# Reading a minibinder's interface with phosphoheptose isomerase

The surface this binder covers on phosphoheptose isomerase is mostly helix, edged by short loops. Charged and polar side chains surround a small patch of leucine, valine and glycine. The 91-residue minibinder lays its second helix across this surface, with further contacts from its fourth helix and N-terminal loop.

Target sequence: MKKEIESSLNESINIKTELLSNSVETVAQIANILIEAFQAGHSLFLMGNGGSAADAQHISGELVGRFKKNRKPLPALALTTDTSVLTAIANDFGYDHCFERQVDAFVKDGDIVIGLSTSGNSSSIINAALVAKGKGARTIAFTGKDGGRLKDHVDVCLEIPSTDTARIQECHITIGHILCSIIEKELFK

Starting binder: GIKFFYKYGDKPTISQLREAFEIYKASLGDKKKKRRAFNYLYETLYFIVMVNGLPLSDKEEMIELLEEILKYLDEEEKKDVKRVMARVEAL

All structures and binding outcomes here are computed predictions, not measurements. Each mutant is built on the best design so far, called the incumbent.

## Y46S

Problem: True or false: Y46S is predicted to outperform the starting design in binding.

Solution: False, it is predicted to underperform. Binder Y46, on helix 2, hydrogen-bonds to target E100 and rests against N127 and L130. Serine keeps a hydroxyl but probably cannot reach these partners, and the mutant cannot be placed reliably on the target.

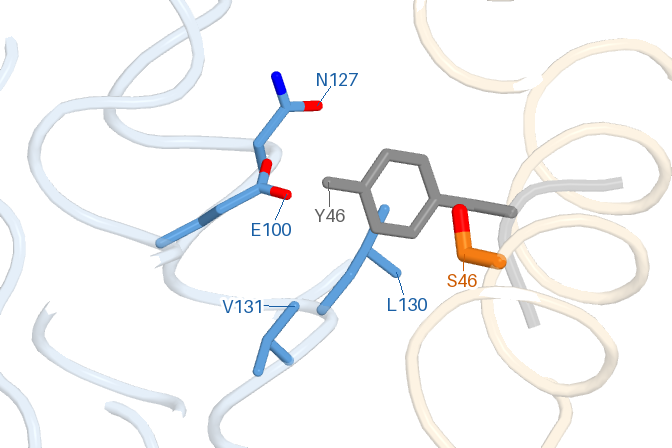
Y46S near target E100, N127 and L130, with the old side chain gray, the new one orange and target residues blue. These views use one predicted model apiece and draw its polar contacts as dashes; the description keeps to bonds found in a majority of the models.

## F47S

Problem: Is F47S likely to gain or lose affinity?

Solution: It is predicted to lose affinity. Binder F47, on helix 2, lies against target G134. Glycine leaves backbone exposed for a ring to cover, which serine presumably does poorly. The mutant's own contacts are uncertain.

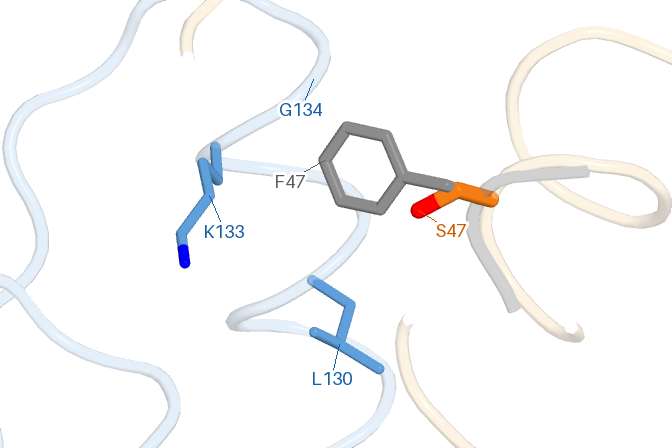
F47S beside target L130, K133 and G134.

## F47R

Problem: Does F47R bind more tightly than the incumbent in the prediction?

Solution: No, less tightly, and no dependable binding geometry emerges. Arginine is large, but flexible and charged, which suggests that bulk alone cannot replace the ring over target G134.

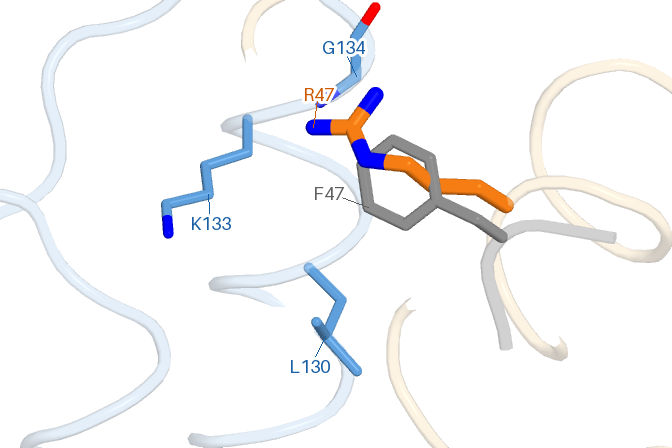
F47R beside target L130, K133 and G134.

## Y42R

Problem: Can Y42R out-bind the incumbent?

Solution: No, it is predicted to fall short. Binder Y42, on helix 2, hydrogen-bonds to target N127 while touching L130. Arginine can donate hydrogen bonds but is probably a poorer neighbor for leucine. Where this mutant sits is unclear.

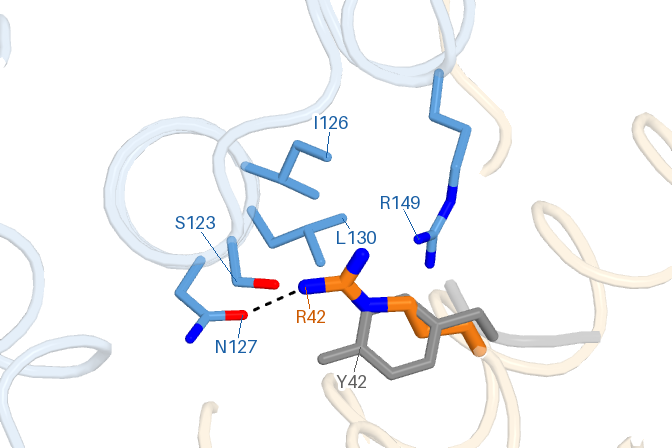
Y42R among target I126, N127, L130 and R149.

## E43D

Problem: True or false: E43D should outperform the incumbent.

Solution: False, its computed binding is weaker. Binder E43, on helix 2, forms a salt bridge with target K133, hydrogen-bonds to H153 and leans on L130. Aspartate keeps the charge but is one carbon shorter, so reach seems to matter, although the mutant's placement is too doubtful to confirm this.

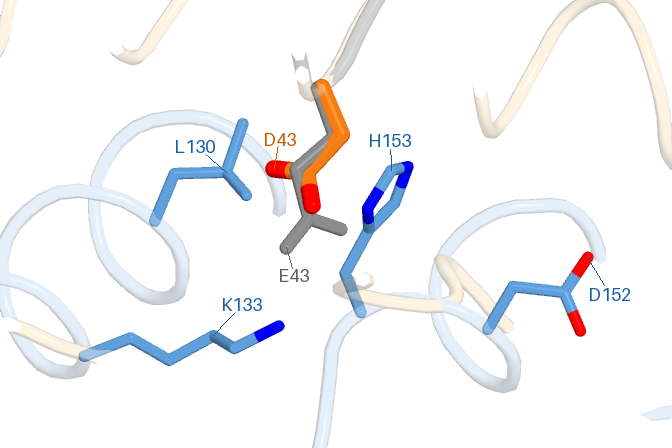
E43D laid onto the incumbent's pose, near target L130, K133 and H153.

## V51S

Problem: Should we expect V51S to gain or lose affinity?

Solution: Expect a loss. Binder V51, on helix 2, makes nonpolar contact with target G134. The smaller, polar serine may give up that cover, though the mutant yields no trustworthy complex to inspect.

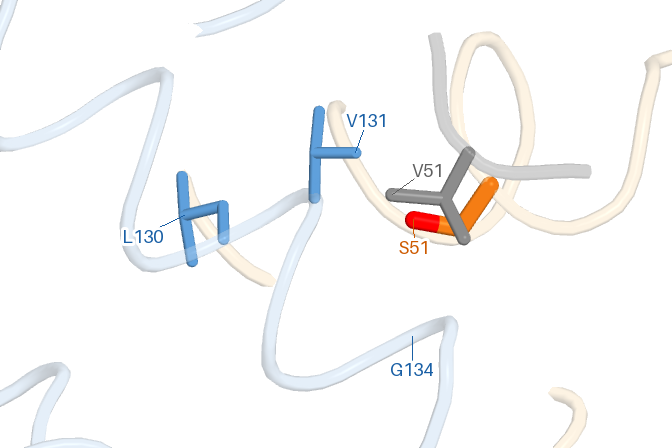
V51S near target L130, V131 and G134.

## I2R

Problem: Does I2R bind more tightly than the incumbent?

Solution: No, it is modelled as binding less tightly. Binder I2, in the N-terminal loop, only grazes target V154 and D155, and the mutant's position is unresolved. These contacts do not explain the loss.

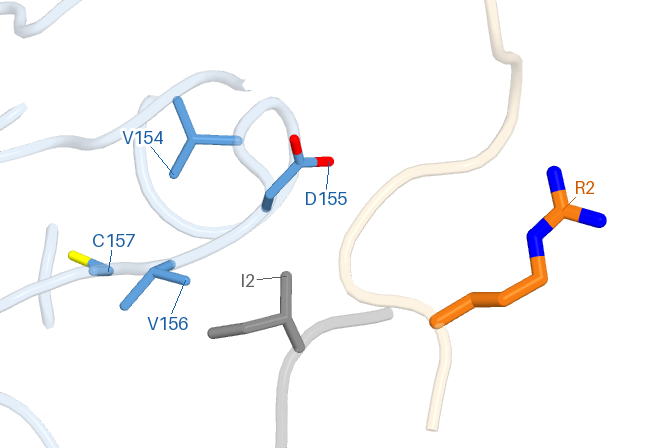
I2R laid onto the incumbent's pose, near target V154 and D155.

## N39W

Problem: Can N39W out-bind the incumbent?

Solution: No, its predicted binding falls short. Binder N39, on helix 2, fits against target R149, D152 and H153, hydrogen-bonding to the first two. Tryptophan is probably too bulky for this polar niche, and the mutant finds no convincing fit.

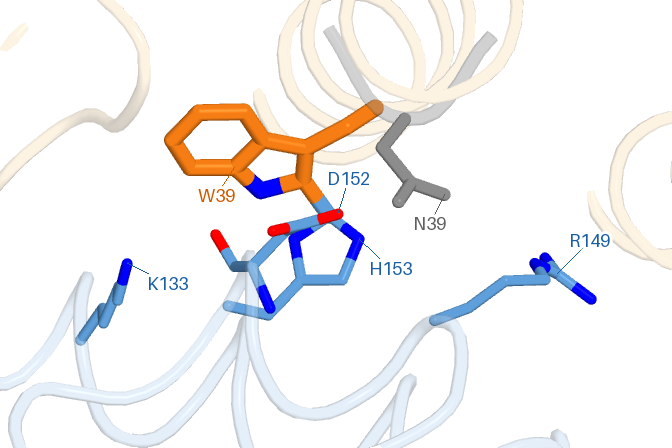
N39W among target R149, D152 and H153.

## V51E

Problem: True or false: V51E would outperform the incumbent.

Solution: False, it is expected to bind more weakly. A charge replaces the valine beside target G134, and the resulting arrangement is uncertain. With serine also losing, this position appears to prefer a nonpolar side chain. The starting design remains the incumbent.

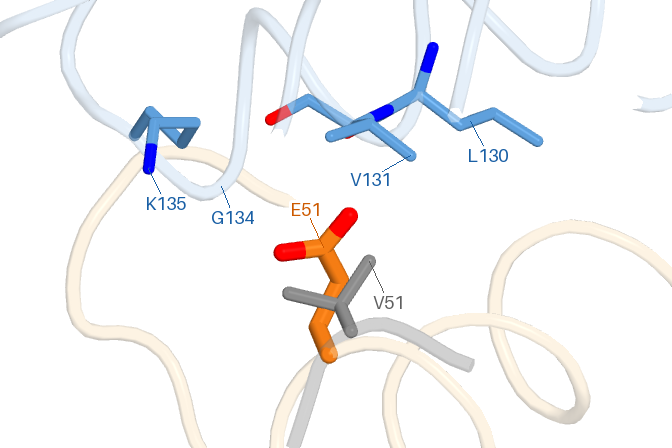
V51E near target V131, G134 and K135.

## R83A

Problem: Is R83A likely to gain or lose affinity?

Solution: It is predicted to gain a great deal, and becomes the incumbent. Binder R83, on helix 4, lies against target D96 and forms a salt bridge with it, whereas alanine merely brushes target H97. Binder K79 now pairs with D96, and binder Y46 settles against target E100, although binder D80 also comes near the like-charged D96. Removing the long arginine may let the helices seat better while lysine takes over its charge pairing.

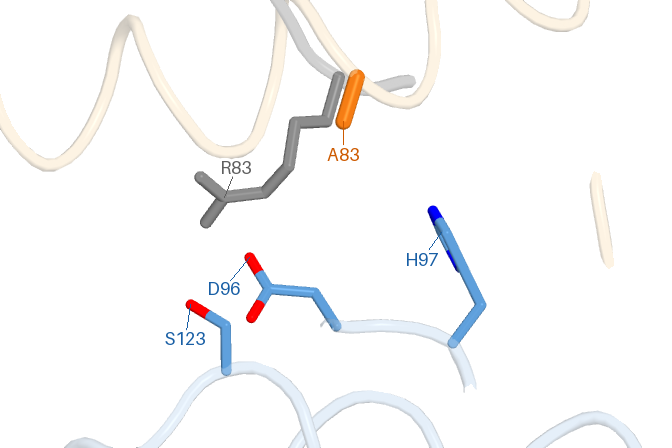
R83A near target D96, H97 and S123.

## F47H

Problem: Does F47H bind more tightly than the new incumbent?

Solution: No, its predicted binding is far weaker. Binder F47 now covers target K133 and G134, while the histidine mutant has no credible docking arrangement. Histidine is aromatic but smaller and more polar. Together with serine and arginine, it points to a need for a large hydrophobic group.

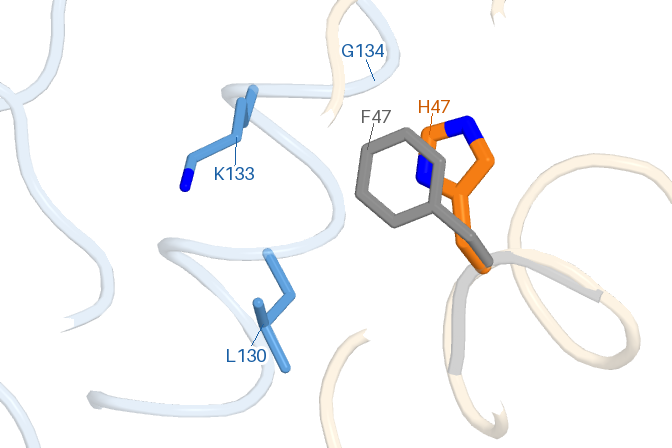
F47H laid onto the incumbent's pose, beside target L130, K133 and G134.

## Y8K

Problem: Can Y8K out-bind the incumbent?

Solution: Yes, in the prediction it can, and it is carried forward with R83A. In the binder's loop, Y8 lies along target G134, K135 and G136. Lysine keeps those contacts, adding a salt bridge to target D109 and a backbone-to-backbone hydrogen bond with K133. Its carbon chain apparently stands in for the ring while its charged tip reaches the acid. Binder V51 loses contact with target G134.

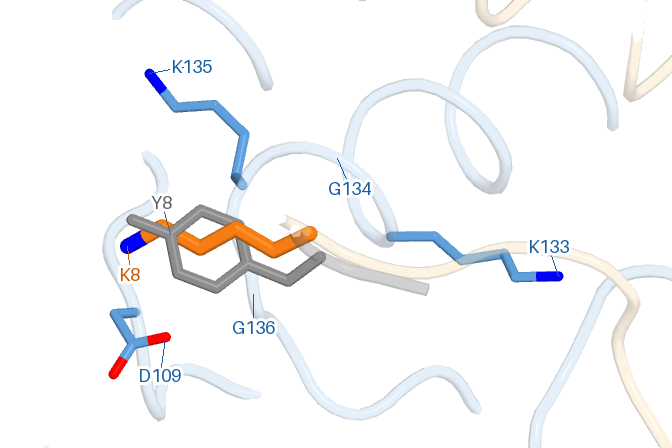
Y8K with target D109 and K133 through G136.

## R36H

Problem: True or false: R36H would outperform the incumbent.

Solution: False, the two roughly tie in predicted binding, so the incumbent stays. On helix 2, binder R36's salt bridge to target D152 becomes a hydrogen bond from histidine. Binder V51 regains contact with target G134, while binder Y46 loses a hydrogen bond to target H97. A polar link to D152 may be enough here.

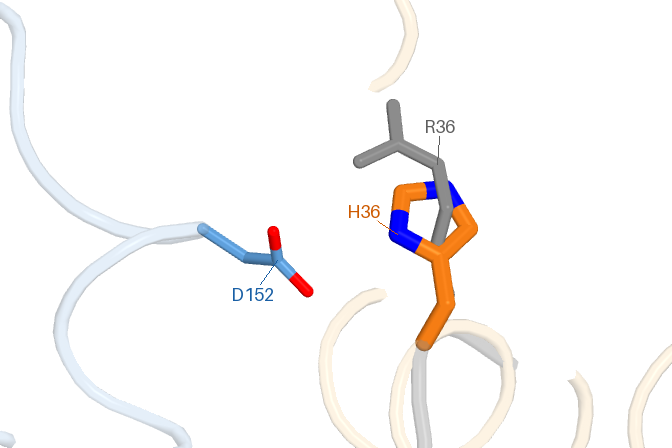
R36H beside target D152.

## F5G

Problem: Should we expect F5G to gain or lose affinity?

Solution: Expect a gain, which makes this mutant the incumbent. In the binder's loop, F5 only skims target K133 and D152, and glycine skims K133 alone. Binder R36 now rests against D152, but two backbone hydrogen bonds disappear, from binder Y6 to target K133 and from binder N39 to target R149. Dropping a little-used ring may let the loop relax, though the contacts do not clearly explain the gain.

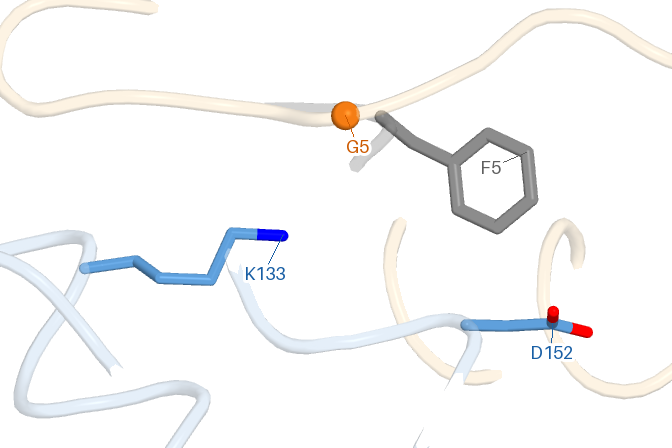
F5G near target K133 and D152.

## R36A

Problem: Does R36A bind more tightly than the incumbent?

Solution: No, it is computed to bind less tightly, so R36 stays. Alanine hardly reaches target D152, giving up both arginine's salt bridge and its close packing. Given histidine's earlier tie, this position seems to need a side chain that can bond to the aspartate.

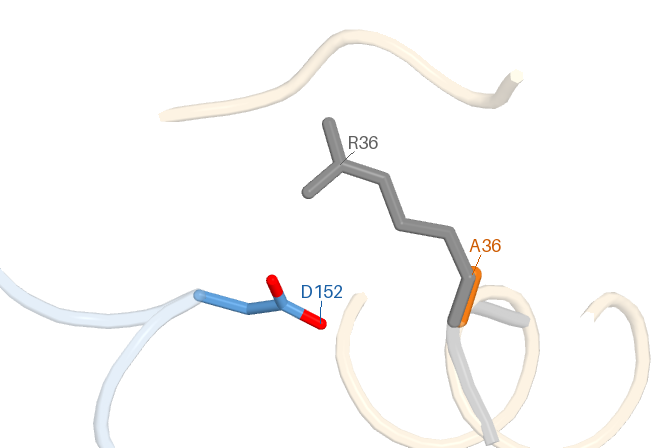
R36A beside target D152.

## What this target wants from a binder

The best design of the series combines R83A, Y8K and F5G, and its predicted binding is far better than the start's.

Final binder: GIKFGYKKGDKPTISQLREAFEIYKASLGDKKKKRRAFNYLYETLYFIVMVNGLPLSDKEEMIELLEEILKYLDEEEKKDVKAVMARVEAL

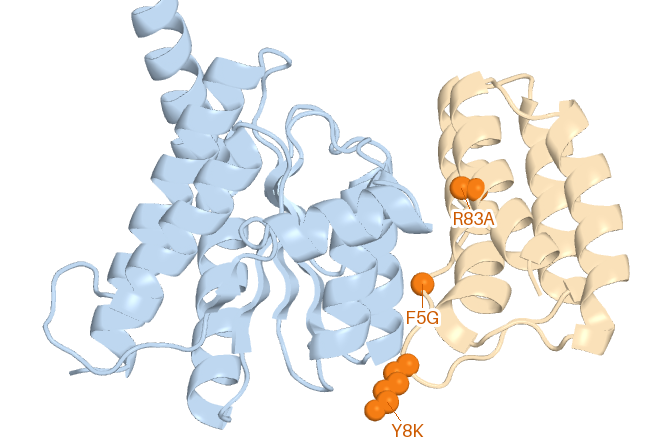
The final complex, with the target pale blue, the binder pale orange and side chains that differ from the start as orange spheres.

The predictions favor an interface carried by binder helix 2. Tyrosines at 42 and 46 cover target L130 while hydrogen-bonding to N127 and E100. Position 47 suits a hydrophobic ring over target K133 and G134, and 51 a nonpolar side chain. Binder N39 offers a compact polar group to target R149 and D152, binder E43 has the length to reach target K133 and H153, and position 36 does best with a bonding partner for target D152.

Around that helix, the predictions favor lysine at binder position 8 to meet target D109, alanine at 83 and glycine at 5. They disfavor shortening the central side chains, putting polar or charged groups at 47 or 51, crowding 39, and placing arginine at 2 or 42.